Substitutions in a minibinder against a Bdellovibrio CPXCG protein

The target is the CPXCG motif-containing cysteine-rich protein from Bdellovibrio.

Target sequence (possibly a single domain): MDYKVICPHCREKFAMTLYHEDGDDQEFIYDCEVCCHPIAIQAHWDQEHRRFSLNVGRGDGYDEMPI

Starting minibinder: SYYEYYYYEGGRLIIILENRYEVIEIRVEELEDGYVYVVRISRRDENGEVLPPRIRKRVKLNATAEEMRRVLRRLIERIRERLQ

The predicted pose of the binder on its target:
Amino acid sequence: MDYKVICPHCREKFAMTLYHEDGDDQEFIYDCEVCCHPIAIQAHWDQEHRRFSLNVGRGDGYDEMPI
Amino acid sequence: SYYEYYYYEGGRLIIILENRYEVIEIRVEELEDGYVYVVRISRRDENGEVLPPRIRKRVKLNATAEEMRRVLRRLIERIRERLQ
Repeated sequence: MDYKVICPHCREKFAMTLYHEDGDDQEFIYDCEVCCHPIAIQAHWDQEHRRFSLNVGRGDGYDEMPI
Repeated sequence: SYYEYYYYEGGRLIIILENRYEVIEIRVEELEDGYVYVVRISRRDENGEVLPPRIRKRVKLNATAEEMRRVLRRLIERIRERLQ
């Protein structure tokens, strides 16, 4: 399913595809293709509406996704 | 065309899929009650050097080994289609 996201830095709109089969809780750090600043996205599966609910904010650009 | 290979590092399964444009790394660790996996997507510059990841994705799954294998298979199939 495609979700529209607004870059919190430059306000450009882009689409991203999320797949429920990948997991109910997904965290992304995505570098904006326009301004190159990091975007932090937290996606949580909303079973009632059968779609992801997204929280979008500024990322720090550091690789903080350990494993 | 693309290349795909696997290895273990510090008890984690590492899967690399790559072509001349990008490198996609999946790291998988088993937890007490499931799995965590991280996907990193990096582009290559015009000299073929791998740039810092542009996309980093972390997923924690409360899943059995069978469920984790299914998630990985579907994820890898999508990556293969992307890299062809």

All structures and binding changes here are computed predictions, not measurements.

Trial 1. The Val38Ser variant is expected to bind less tightly than the starting design, which remains the reference (the best design so far). Val38, on binder strand 4, rests against target Ile67, whereas serine only grazes it. Binder Arg58 also loses its packing with target Met65. A small polar side chain is probably a poor partner for these hydrophobic residues in the target's tail.

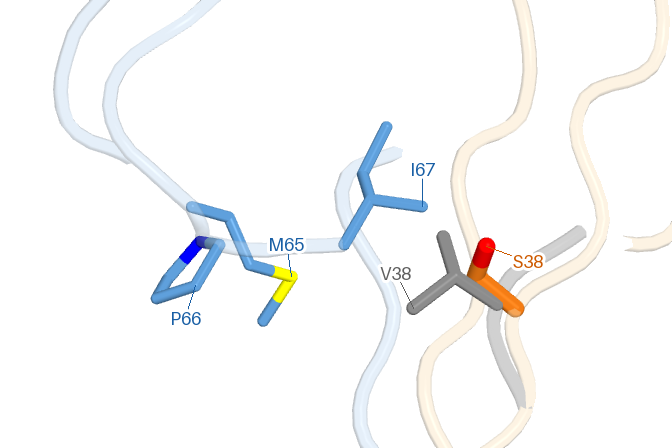
Val38Ser, with the old side chain in gray, the new one in orange, and target Met65, Pro66 and Ile67 in blue. Each close-up shows one of several predicted models, with close polar atoms joined by dashes; the text counts only contacts that most of the models share.

Trial 2. As a result of Glu29Phe/Tyr37Asn, predicted affinity decreases, and neither substitution is kept. On binder strand 3, Phe29 packs against target Ile67, which the glutamate hardly reaches. On strand 4, however, Tyr37's hydrogen bond to the backbone of target Asp22 disappears, and asparagine finds no lasting contact. Binder Val38 also leaves Ile67, and binder Arg54 loses a hydrogen bond to the backbone of target Asp31. The loss cannot be assigned to either substitution alone.

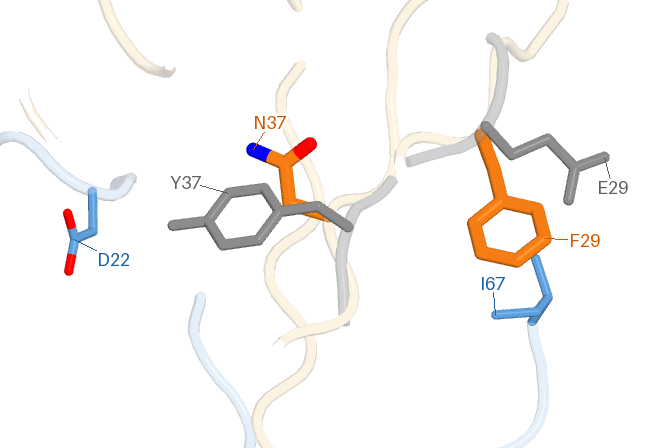
Glu29Phe/Tyr37Asn, with target Asp22 and Ile67.

Trial 3. The modelled outcome of Tyr37Trp is a loss of binding, so tyrosine stays. Tryptophan lies against target Asp22 but does not reproduce the hydrogen bond to its backbone. This suggests that aromatic bulk is not enough, and that the position benefits from tyrosine's well-placed hydroxyl.

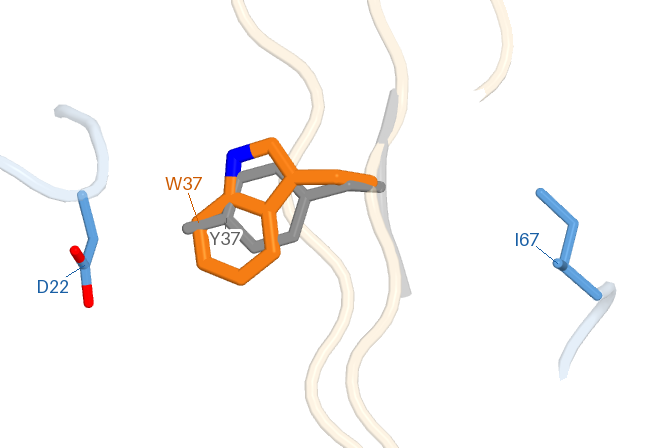
Tyr37Trp, with target Asp22 and Ile67.

Trial 4. The Glu29Gln/Arg74Leu variant is predicted to bind more tightly and becomes the reference. Neutral Gln29 settles against target Ile67, where glutamate makes only glancing contact. On the binder's helix, Leu74 packs against target Glu21, as arginine does, and elsewhere binder Val38 gains contact with target Met65. Removing a charge beside the hydrophobic tail could help, but this trial does not separate the two substitutions.

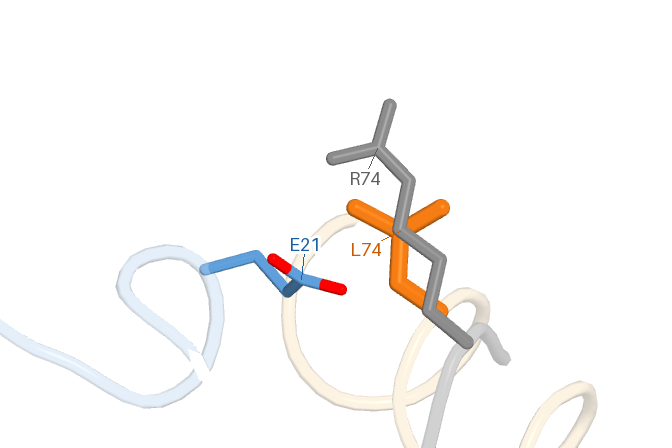
Arg74Leu, with target Glu21.

Trial 5. With the reversion Leu74Arg, computed affinity falls, so leucine is retained. Arginine keeps the packing against target Glu21 and even adds a salt bridge, so the contacts do not explain the result. Because Gln29 is unchanged, the comparison does show that leucine makes its own contribution.

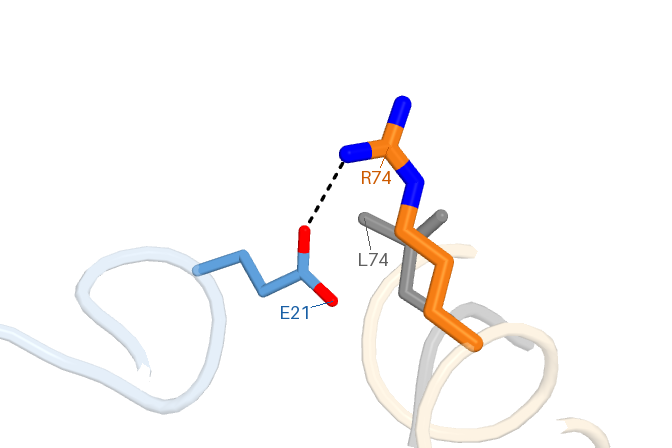
Leu74Arg, with target Glu21.

Trial 6. For Arg78Tyr, the predicted outcome is a large loss of binding, and the reference stands. From the binder's helix, Arg78 lies against target Tyr19 and forms salt bridges with target Glu21 and Asp22. The variant cannot be placed reliably on the target, so its contacts are unknown. A likely reason is that a neutral ring cannot replace the charge pairing with this acidic patch.

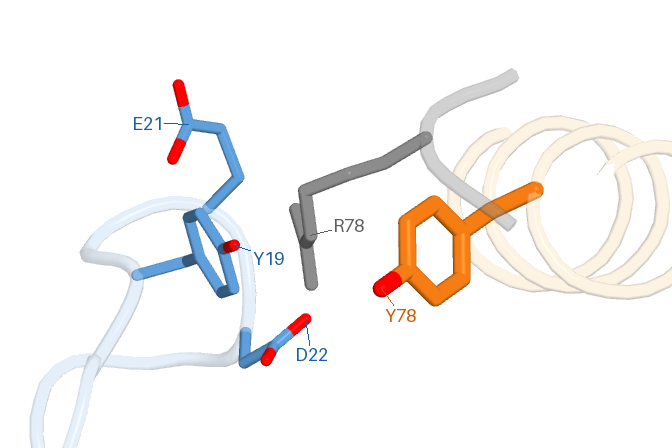
Arg78Tyr, with target Tyr19, Glu21 and Asp22.

Trial 7. The Arg27Glu/Leu74Arg variant is expected to bind far less tightly than the reference and is dropped. On binder strand 3, Glu27 keeps Arg27's packing against target Ile67 but lacks its hydrogen bond to that residue's backbone. Arg74 only brushes target Glu21, where leucine packs. Binder Arg12 also loses contact with Ile67, as does binder Val38 with target Met65. The loss exceeds that of Leu74Arg alone, suggesting that Glu27 adds a cost in this combination.

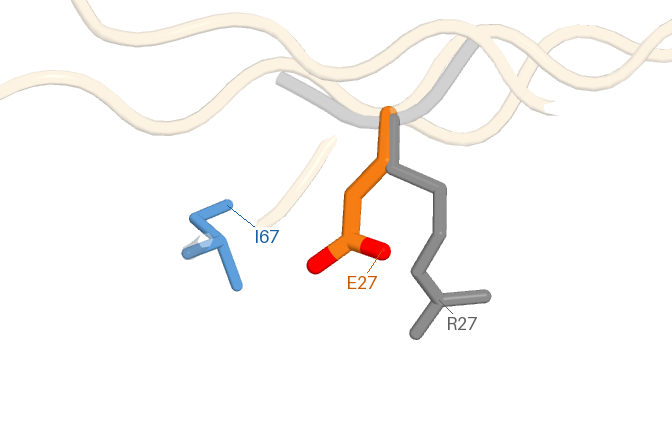
Arg27Glu, with target Ile67.

Trial 8. As a result of Arg70Glu, predicted affinity increases, and this variant becomes the reference. Neither side chain at this position on the binder's helix makes a persistent target contact, so the interface offers no direct explanation. Glutamate might ease repulsion within the arginine-rich helix, but that is conjecture.

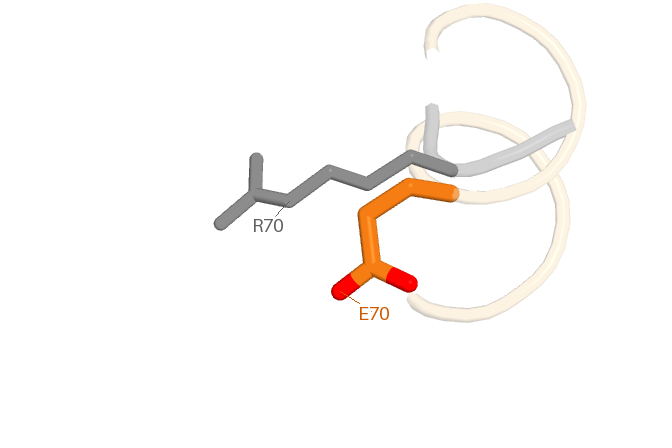
Arg70Glu, with no target residue close enough to draw.

Trial 9. The computed outcome of Leu74Arg, now alongside Glu70, is weaker binding, so leucine stays. Both side chains lie against target Glu21, again leaving the contacts uninformative. Leucine may present a less mobile packing surface, and its advantage holds with either charge at binder position 70.

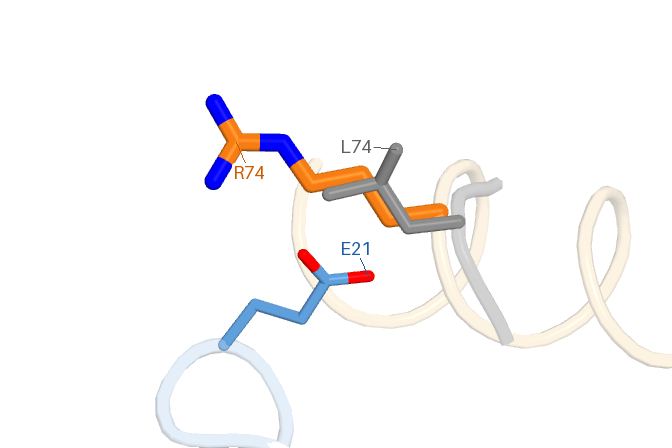
Leu74Arg, with target Glu21.

Trial 10. The Arg43Lys/Val59Arg variant is predicted to bind much less tightly, leaving the reference unchanged. On binder strand 4, Lys43 loses Arg43's faint contact with target Glu33. On strand 5, Arg59 keeps valine's packing against target Gln26, reaches target Phe28 and hydrogen bonds to the backbone of target Asp22. But the binder shifts: its Tyr37 loses the bond to Asp22, its Arg54 loses backbone pairing with target Asp31, and its Ile55 leaves target Tyr30. The new contacts apparently fail to compensate, though neither substitution is isolated.

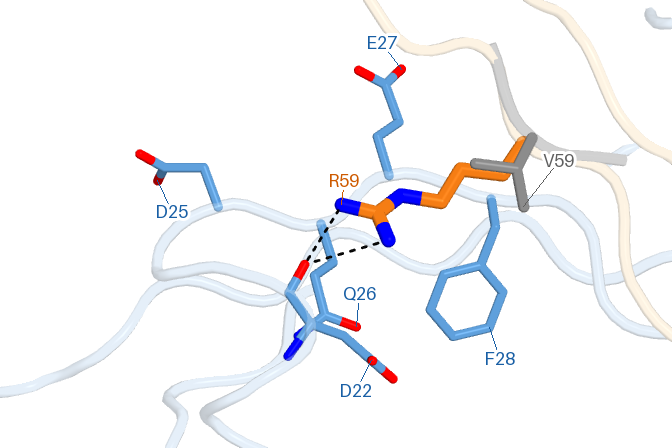
Val59Arg, with the old binder laid onto the new pose and target Asp22, Asp25, Gln26, Glu27 and Phe28 drawn.

Trial 11. With Arg78Lys, modelled affinity drops sharply, and arginine is kept. Lysine preserves the positive charge, yet no dependable binding arrangement emerges. Charge alone therefore seems insufficient. Arginine's reach and broad guanidinium group may be what let it bridge target Glu21 and Asp22 while resting against target Tyr19.

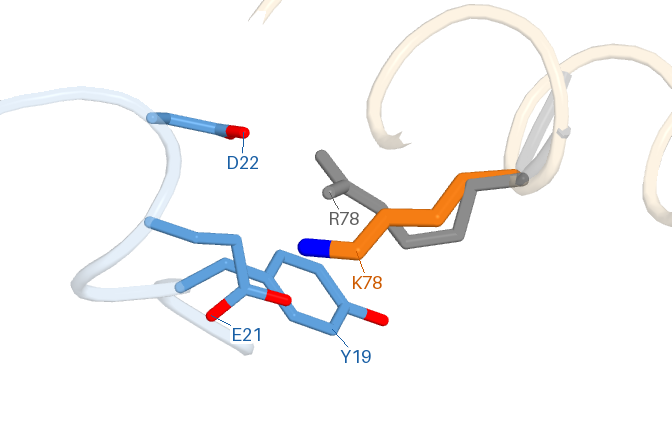
Arg78Lys laid onto the earlier design's pose, with target Tyr19, Glu21 and Asp22.

Trial 12. The predicted outcome of Val59Ile is a large loss of binding, so valine stays. Both residues pack against target Gln26, and the contacts do not account for so large an effect. Possibly there is little room for an extra carbon where binder strand 5 meets the target.

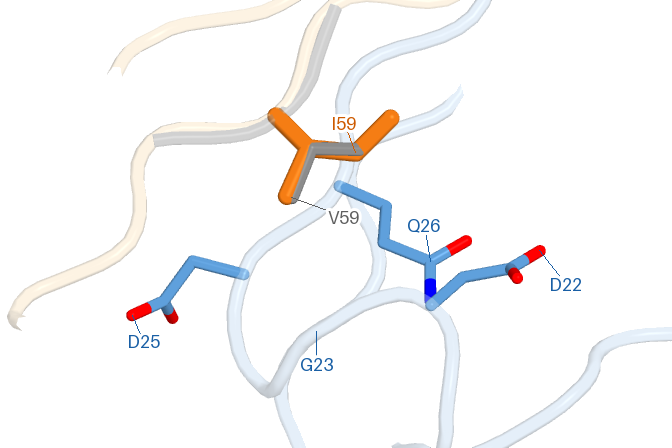
Val59Ile, with target Asp22, Gly23, Asp25 and Gln26.

Trial 13. The Lys57Arg variant is expected to bind less tightly than the reference and is not carried forward. Lys57, on binder strand 5, fits against target Asp22, Gln26 and Phe28, with a salt bridge to Asp22 and a hydrogen bond to Gln26. Arginine retains only the salt bridge and the Phe28 packing. Its wider tip probably suits this site less well than lysine's compact amine.

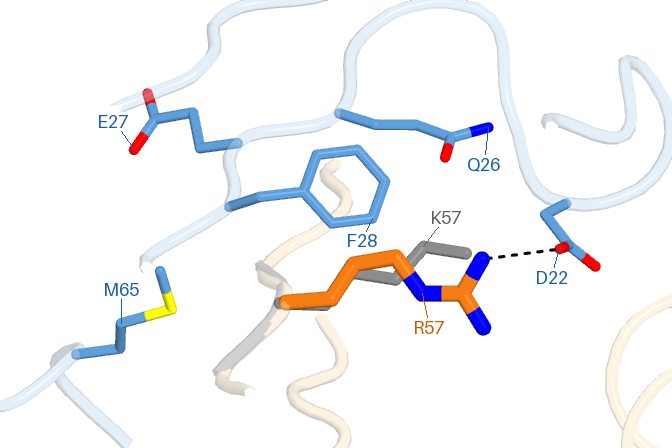
Lys57Arg, with target Asp22, Gln26, Glu27, Phe28 and Met65.

Trial 14. As a result of Arg27Glu alone, computed affinity increases, giving a new reference. Glu27 still packs against target Ile67 but gives up the hydrogen bond to its backbone, and binder Lys57 loses its hydrogen bond to target Gln26. These changes do not explain a gain. Unlike in trial 7, the binder carries Leu74 and Glu70, so the substitution's effect appears to depend on its background.

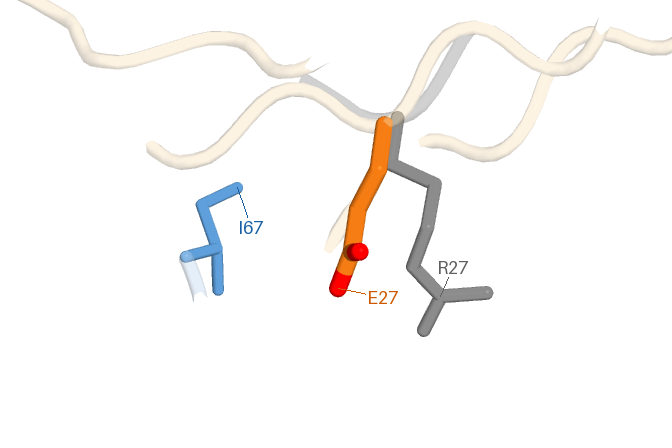
Arg27Glu, with target Ile67.

Trial 15. For Val59Ser, the modelled outcome is weaker binding, and the reference stands. Serine trades valine's packing against target Gln26 for a hydrogen bond to the backbone of target Asp22. Binder Lys57 regains its packing and hydrogen bond with Gln26, and binder Leu61 meets target Gly23, yet these additions do not rescue it. Together with the isoleucine result, this suggests that the position needs a side chain both small and nonpolar.

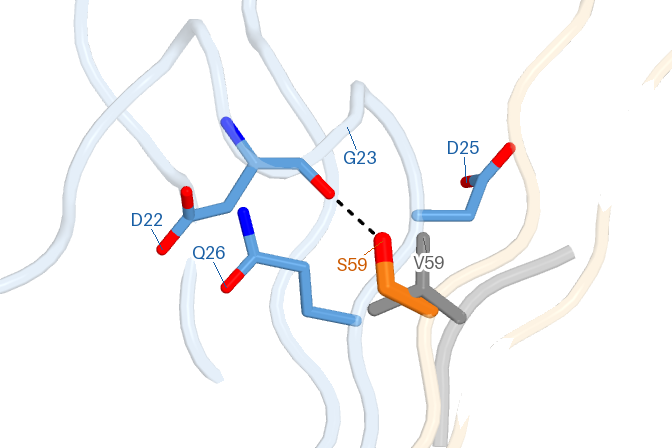
Val59Ser, with target Asp22, Gly23, Asp25 and Gln26.

Trial 16. The Arg78His variant is predicted to bind far less tightly than the reference and is discarded. As with tyrosine and lysine, its placement on the target is uncertain. Histidine is shorter than arginine and mostly uncharged at neutral pH, so it probably cannot reproduce the combination of salt bridges to target Glu21 and Asp22 and packing against target Tyr19.

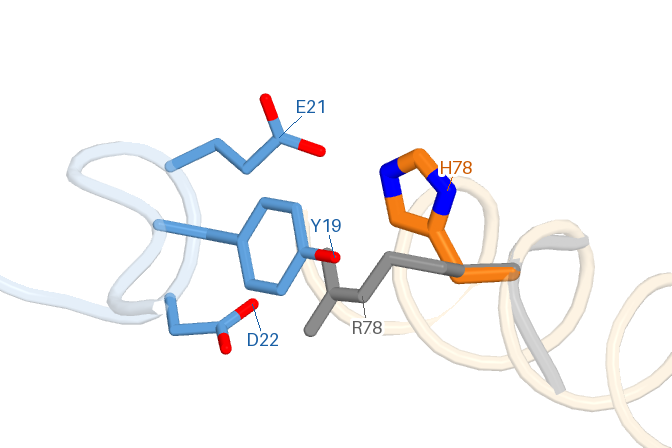
Arg78His laid onto the earlier design's pose, with target Tyr19, Glu21 and Asp22.

The best design overall comes from trial 14 and carries Arg27Glu/Glu29Gln/Arg70Glu/Arg74Leu. It is predicted to bind far better than the starting design, and its interface is modelled with confidence.

Final sequence: SYYEYYYYEGGRLIIILENRYEVIEIEVQELEDGYVYVVRISRRDENGEVLPPRIRKRVKLNATAEEMREVLRLLIERIRERLQ

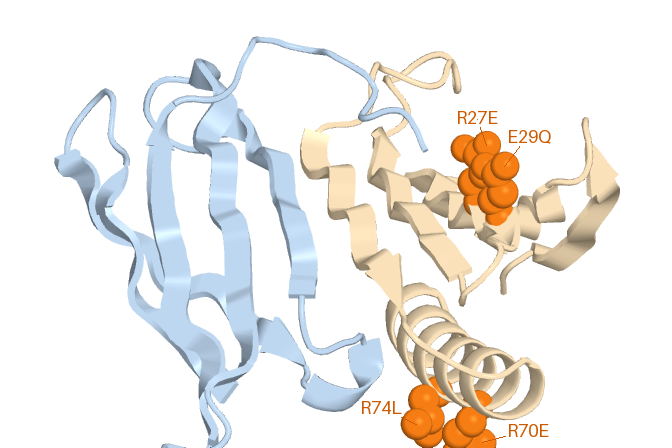
The whole final complex, with the target in pale blue, the binder in pale orange and side chains that differ from the start as orange spheres.

The predictions favor a binder that pairs edge to edge with the target's strand. Binder Arg54, Arg56 and Arg58 make backbone hydrogen bonds with target Asp31, Ile29 and Glu27, respectively, while their side chains form salt bridges with target Glu33, Asp31 and Glu27. Between them, binder Ile55 lies against target Tyr30.

Around target Glu21 and Asp22, the preferences are narrow. The binder does best with arginine at 78 to bridge both acids, lysine at 57 to pair with Asp22, and tyrosine at 37 to reach that residue's backbone. Valine is favored at 59, against target Gln26, and leucine over arginine at 74, despite the neighboring acid.

At the target's tail, Ile67 is surrounded by binder Arg12, Glu27, Gln29, Val36 and Val38. Hydrophobic valine is preferred to serine at 38, Glu27 helps with Leu74 and Glu70 in place, and Gln29's own contribution is unresolved. Away from direct contact, glutamate is favored over arginine at binder position 70.

The predictions argue against replacing binder Arg78, against assuming that conservative substitutions at 37, 57 or 59 are harmless, and against choosing a residue merely because it adds a salt bridge or hydrogen bond.